Designing a helical minibinder against a LysR-type protein

A tyrosine set between a valine and a proline marks the loop at the centre of this site, on an HTH lysR-type domain-containing protein from Pseudomonadota. Around it lie hydrophobic side chains and several acidic patches. The structures and binding effects described here were computed, and would have to be confirmed by experiment.

Target sequence: MDKLRALELFIATCEEGSFAAASAYCNTDPSAVSKAISRLEAQLQVTLIQRSTRQLSVTDAGKQYLSTARKLLQELSACEGEIKHLNDSPSGVLKVNSAVCYGHLYLRPVLAAFCAHYPEIKLDLQINDLHTDVIESGVDIAIRTGYVKDSRLVAKRLSPMDFFVCASPDYLDKNGIPELRDDFKAHHWIGFRIKETQQLQPIYLPDEQGDYALYDLEPSHITDDGEMMVAMCEDGLGFAQLPHFLAKAGLESGKLVSVYPHFRPPQIENGVFAIYPKRTYLPAKVRVFLSFLADALEKQNESAYQTWAEQVAYVR

Starting binder sequence: NEEVRKRLRINLKLFKLNYRFYKKVLKRLKKNPGSKEIRYAARQYKEHLKMLKRQIRALERALA

Backbone model:
Amino acid sequence: MDKLRALELFIATCEEGSFAAASAYCNTDPSAVSKAISRLEAQLQVTLIQRSTRQLSVTDAGKQYLSTARKLLQELSACEGEIKHLNDSPSGVLKVNSAVCYGHLYLRPVLAAFCAHYPEIKLDLQINDLHTDVIESGVDIAIRTGYVKDSRLVAKRLSPMDFFVCASPDYLDKNGIPELRDDFKAHHWIGFRIKETQQLQPIYLPDEQGDYALYDLEPSHITDDGEMMVAMCEDGLGFAQLPHFLAKAGLESGKLVSVYPHFRPPQIENGVFAIYPKRTYLPAKVRVFLSFLADALEKQNESAYQTWAEQVAYVR
Amino acid sequence: NEEVRKRLRINLKLFKLNYRFYKKVLKRLKKNPGSKEIRYAARQYKEHLKMLKRQIRALERALA
């Protein structure tokens, strides 16, 4: 039995929970599954799967091997799919939808390098904060902040999204710095209205245990635009809960200060996502864009901790 | 420069308030160390407190 088949049988056994279930899934018999796994263990000189009476458990070595085996088989399957589409070179119109502020701040620097690398791709870039039905609009990829539930779509997380509770120094000079959680009720707040739902984005402040929990308040001002929310906050109209990508410039310049370290909202689907239709084989233009974007974001990885740390280290 | 000094005073106040707040939170977390989530949070607050303490001292020197 070749090694690829043995890896398939090993993975199936771990996922199905028994040799019998794995043999049924793989259209073979239980003795063939058991023998293939024993051969792998003999070659590695370790136990991957412990079988006692009627229980099957994966060892620590088995868990490590399972992780690698999955990646190897997934990569081989992707390569074989690409080979079947050998003349499917990266070309044509790539339709991308992105949120306004994320598109301008994080996507834009990637695009020039991408187009230089793939000159046969023509970008059709749609920049707005409106939710777009990816399938009905014919968009190849949507870059969204927040959670998307749809069984027809893939949602790949590109990064987490951290937040700051911000105000301008002038606002704090005039109105005082809140010392207790309840003191924030006496302050002006800039609320963000989510255009699609018309609901206000929830506000979080730390509780007595230091966990961020919902804070019920009535905002003094409301906007549905991220750049306007930053501008209102910088102009001293009140506090704003800003995602890192909106707060970064103001925090670095000193136009904004954060009241607390950055946080991730605990009850919000948090992150920046690439959203695209499920397919057996992704078009080459989509595949190379996703790979290029993932690599670029990894290299450009700017943590909210670093932004906070630089603000705190502001002493000359 | 008066504008720079105003910003340093605001930052000093904010860092002192944050230091006191997270010190109280950390003290409570240490009294109930039962879960991985509590231990992880306590570690994060220790890192924040170290940075705040250093920067408070630096701000006090700069404003002296």

The binder had 64 residues and two helices. Its first helix ran from target P169 past I177 and E179 to that tyrosine, Y260, while its second lay against target Y305, W308 and V312. Each round edited the best design so far, called the working design, and was judged against it.

Round 1. With R7E, L17K and A62I, the binder was predicted to grip the target far worse. Binder R7 had rested on target G254 and L17 on target E179, while A62 had no lasting contact. The variant could not be placed reliably, so no single edit could be blamed.

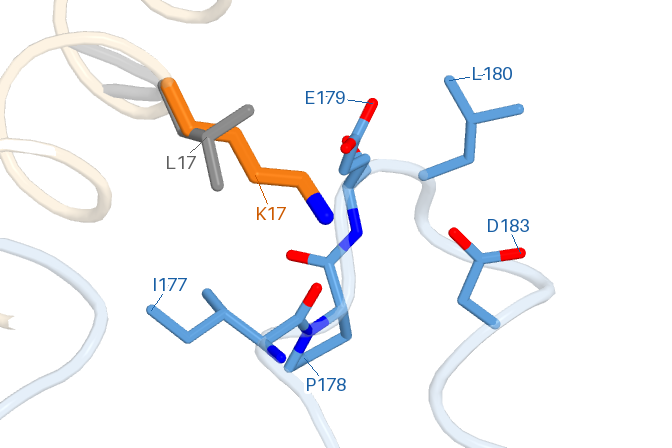
L17K near target I177, P178 and E179, with the old side chain gray, the new one orange and target residues blue. In every panel, a dashed line is a polar contact in that particular model; the description keeps to bonds found in a majority of the models.

Round 2. The L17K variant was predicted to bind far worse, and again found no dependable pose. A lysine beside target E179 might seem to promise a salt bridge, but the result suggested that leucine's compact, nonpolar packing mattered more than a complementary charge.

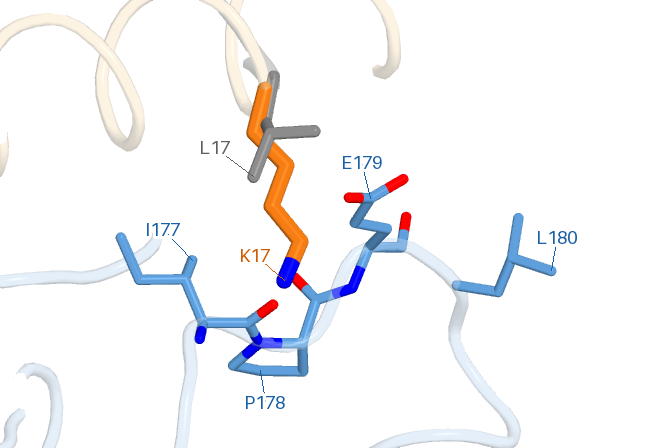
L17K beside target I177, P178, E179 and L180.

Round 3. With L14F installed, the binder proved far inferior in the prediction. Leucine on the first helix had nestled against target I177 and V257, whereas phenylalanine left the binding position uncertain. The rigid ring was probably too bulky for this hydrophobic patch.

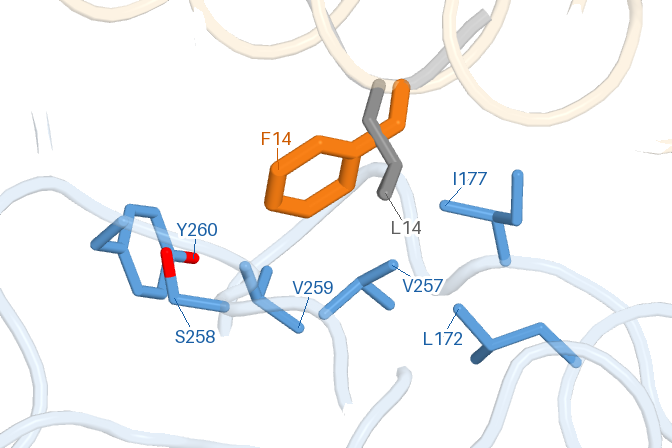
L14F among target L172, I177, V257 and V259.

Round 4. With E3R and V25Q, the binder was computed to grip better. Binder E3 had placed a negative charge near target D170; arginine removed that repulsion, although it only grazed the aspartate. Further along the helix, V25 had scarcely reached target Q209 and G210, while glutamine hydrogen-bonded to the G210 backbone. Either change could have helped, and both entered the working design.

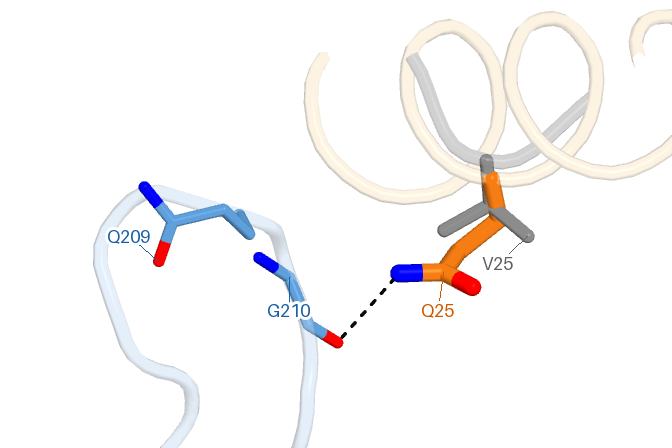
V25Q beside target Q209 and G210.

Round 5. The Q55N variant was predicted to bind better and became the working design. On the second helix, glutamine had hydrogen-bonded to the backbone of target Y314 and V315. Asparagine bonded to the V312 backbone instead and lay against A313 and Y314. Binder F15 also reached A313, while M51 left V312. The shorter amide may have let the helices settle more comfortably.

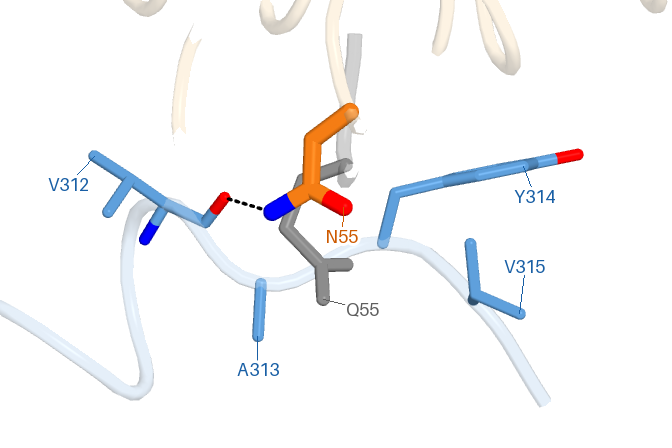
Q55N alongside target V312, A313, Y314 and V315.

Round 6. With K16R, F21L and E47D installed, the modelled binder proved far inferior, and the edits were dropped. At binder position 21, leucine kept target P206 and P261 but exchanged Y212 for Y260. Positions 16 and 47 made no persistent contact before or after. Elsewhere, binder I10 left target P169 and K6 lost its salt bridge to D173, although other contacts formed. These exchanges did not identify a cause.

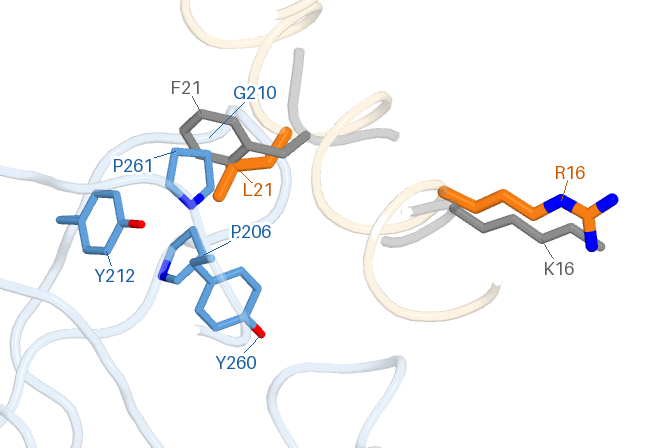
F21L and K16R, shown with target P206, Y212, Y260 and P261.

Round 7. With A41R, the binder was expected to grip worse. Alanine on the second helix had stood clear of the target, and arginine formed a salt bridge with target D211. However, binder N18 lost its contacts with target Y260 and W308, and F15 left A313. The new charge pair apparently did not repay the disturbance.

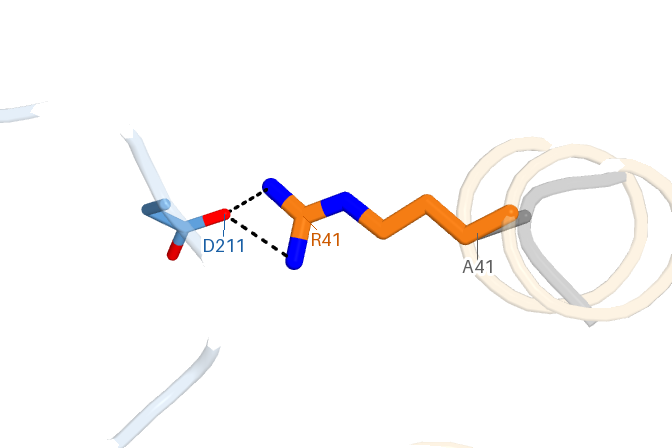
A41R near target D211.

Round 8. The L17H, F21N and K24L variant was predicted to bind far worse. Binder H17 hydrogen-bonded to the target V259 backbone but gave up leucine's contact with Y260. N21 touched Y260 and P261, abandoning P206 and Y212, and L24 lay on G210 where lysine had only brushed the loop. The binder shifted, losing its packing on P169. Making two interface positions polar was a plausible, though unisolated, cause.

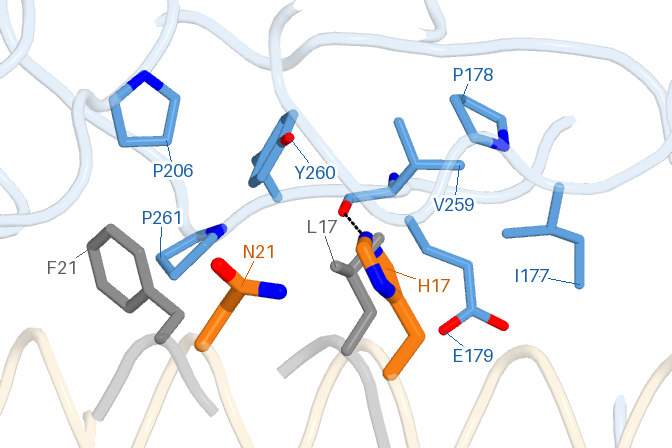
L17H and F21N near target E179, P206, V259, Y260 and P261.

Round 9. With F21L, E37K and H48F installed, the binder proved superior in the prediction, and all three edits were carried forward. Binder H48 had touched target Y305 and W308; in a shifted pose, phenylalanine lay across S258, V259, Y260 and P261. L21 rested on Y260 in place of phenylalanine's contacts with P206, Y212 and P261, and K37 just reached D211. Binder R9 also gained a salt bridge to target D173. The credit could not yet be divided, but F21L, part of the loss in round 6, was evidently acceptable in this company.

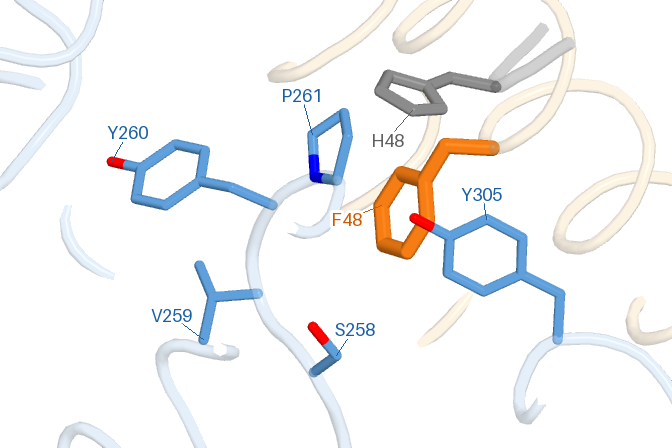
H48F with target S258, V259, Y260, P261 and Y305.

Round 10. With N11D and K24A, the binder was computed to grip worse. Binder N11 had no regular partner, whereas aspartate hydrogen-bonded to target Y314. Alanine at position 24 touched target Q209 but could not replace lysine's hydrogen bond to the E208 backbone. The pose moved, breaking the salt bridges from binder K6 to target D170 and from R9 to D173, which may have outweighed the new bond.

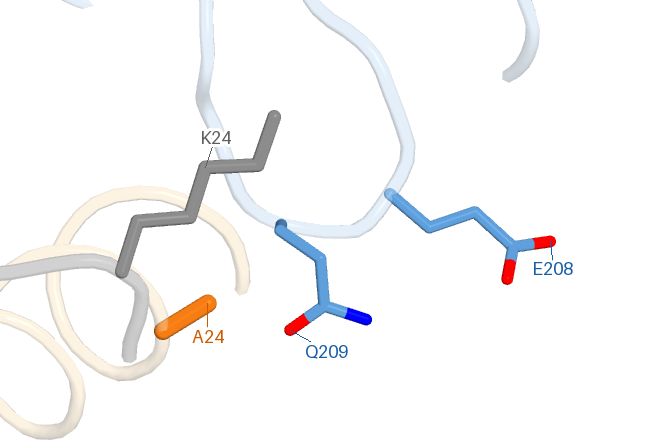
K24A beside target E208 and Q209.

Round 11. The N11S variant was predicted to bind far worse. Neither side chain held a steady contact with the target, so direct interactions did not explain the loss. The binder nevertheless shifted, separating its R9 from target D173, L17 from Y260 and R20 from the E179 backbone. Asparagine may have supported the pose indirectly.

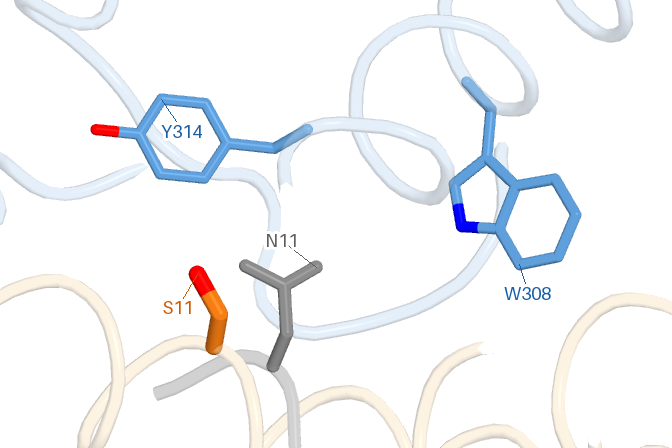
N11S near target W308 and Y314.

Round 12. With F48H installed, the modelled binder proved far inferior. Histidine returned to target Y305, giving up the whole stretch from S258 to P261, and the first helix lost the same contacts as in round 11. This reversal isolated one edit from round 9 and showed that the working design depended on F48, probably because a nonpolar ring covered the loop better than a smaller, polar one.

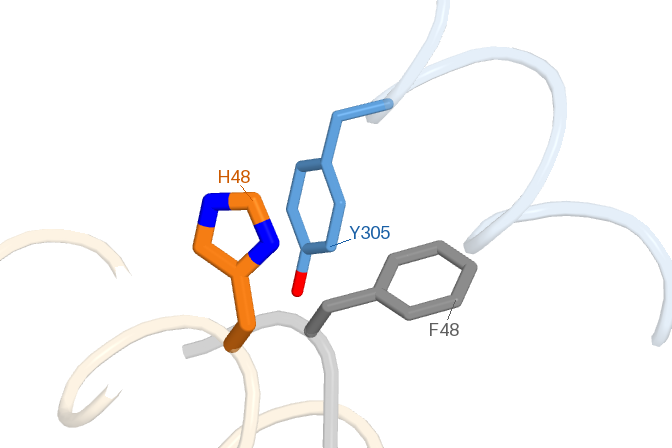
F48H near target Y305.

Round 13. With K6M and K27R, the binder was predicted to grip about the same, and the working design was retained. Methionine preserved lysine's packing on target P169 and D173 but lost the salt bridge to D170. Binder R3 took up that pairing, perhaps compensating. Position 27 stayed out of contact.

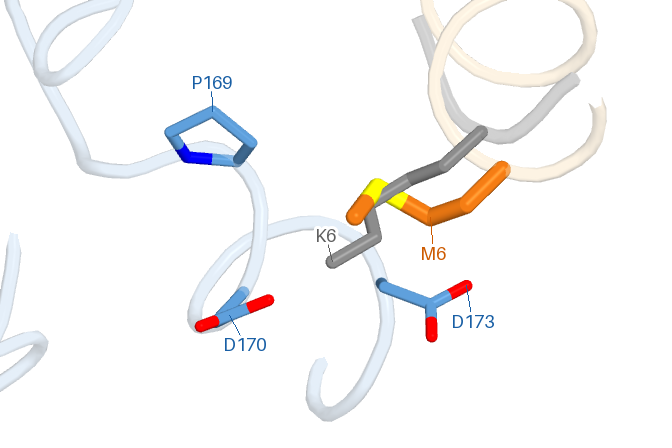
K6M beside target P169, D170 and D173.

Round 14. The K6F, L17Y and Y40R variant was expected to bind worse. Binder F6 kept the packing on target P169 and D173, without the D170 salt bridge. Y17 left Y260 for I177 and P178 and hydrogen-bonded to E179. Position 40, previously uninvolved, now brought a positive charge near target R264. Binder R9, R20 and Q44 also lost polar contacts, leaving several possible causes.

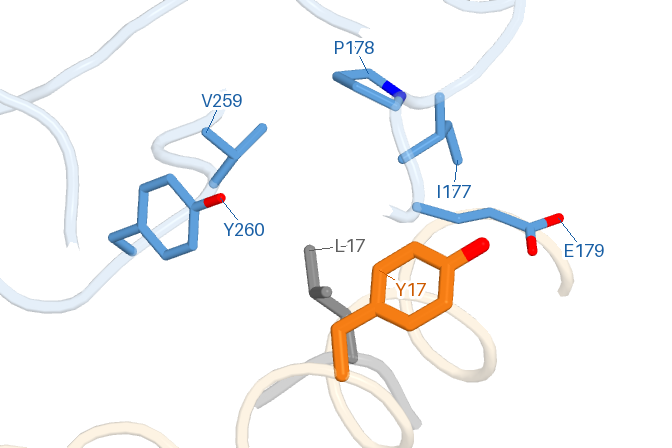
L17Y among target I177, P178, E179 and Y260.

Round 15. With K16R installed, the binder proved roughly equivalent in the prediction, and the edit was not kept. Both side chains were positive and neither engaged the target. This made K16R an unlikely cause of the loss in round 6, although the background had since changed.

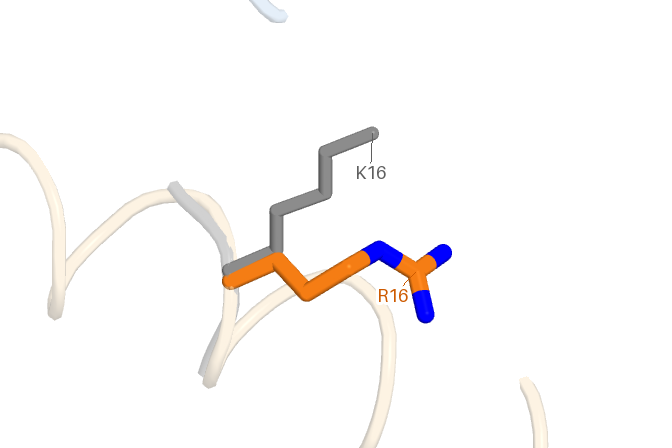
K16R, with no target residue close enough to be drawn.

Round 16. With K6M and N11D, the binder was computed to grip worse. Binder M6 retained only its contact with target D173, while D11 lay against W308 and hydrogen-bonded to Y314. The pose shifted, releasing binder R9 from D173, and K24 and Q25 from the backbone of E208 and Q209. Since K6M had been tolerated in round 13, N11D was the likelier cause.

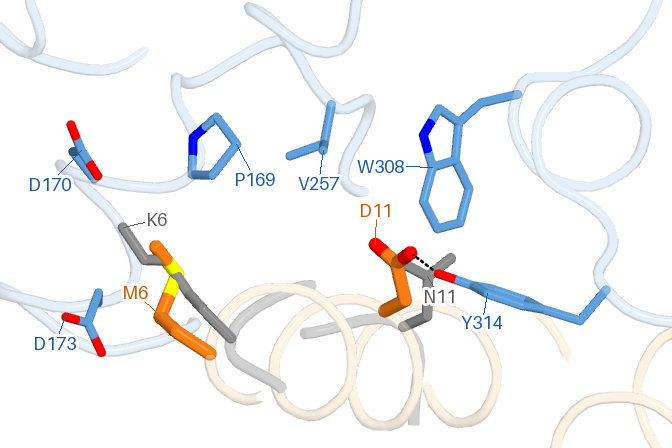
K6M and N11D with target P169, D170, D173, W308 and Y314.

Round 17. The N11D, K16R and L17I variant was predicted to bind far worse. Binder D11 again bonded to target Y314, R16 made no contact, and I17 kept leucine's partners, E179 and Y260. The binder moved once more, and its R9, R20 and Q44 lost their bonds to target D173, E179 and H262. Isoleucine's weaker preference for helices may have added to the cost of replacing N11.

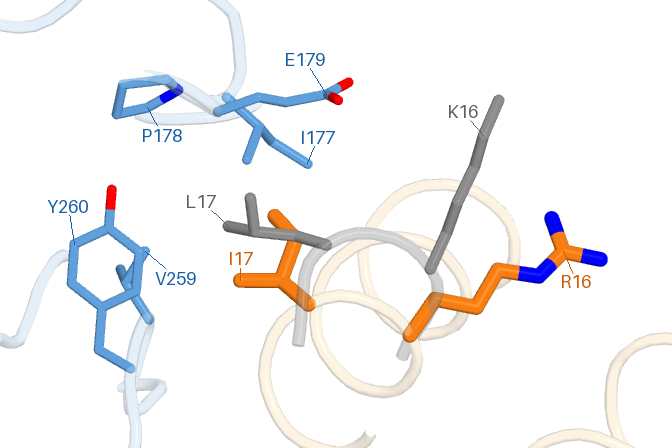
L17I and K16R, shown with target I177, E179, V259 and Y260.

The best design overall came from round 9 and carried E3R, F21L, V25Q, E37K, H48F and Q55N. It had a confidently modelled interface and was predicted to bind far better than the starting binder.

Final binder sequence: NERVRKRLRINLKLFKLNYRLYKKQLKRLKKNPGSKKIRYAARQYKEFLKMLKRNIRALERALA

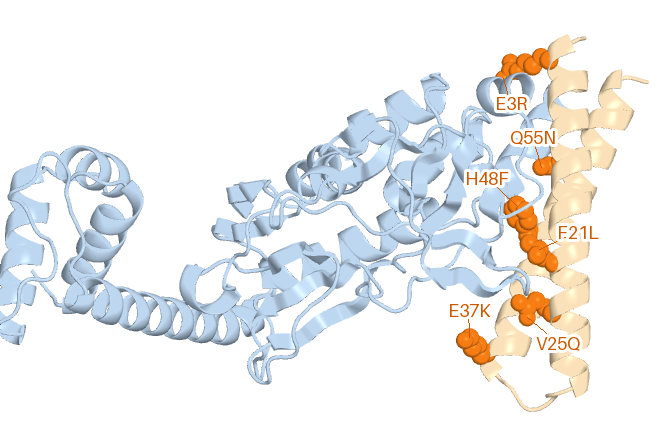
The whole final complex, with the target pale blue, the binder pale orange and the side chains that differ from the start as orange spheres.

For this target, the predictions favor nonpolar cover over the loop from S258 to P261, supplied by binder F48 with L17 and L21 against Y260. They also favor aliphatic side chains at binder positions 10 and 14, facing target P169, L172, I177 and V259. Around this core, binder K6, R9 and R28 paired with target D170, D173 and D211, although position 6 tolerated methionine when R3 reached D170. Polar side chains at positions 18, 20, 24 and 25 hydrogen-bonded to the target backbone, and Q44 and Y45 secured the second helix at H262 and G210. Many of these contacts were never tested singly.

The predictions argue against a bulky ring at binder position 14, histidine at 48 and an acidic residue facing target D170. They favor keeping L17 and N11, since every variant that replaced either fared worse. New salt bridges and hydrogen bonds, such as those from R41 or D11, brought no predicted benefit when established contacts were lost along with them.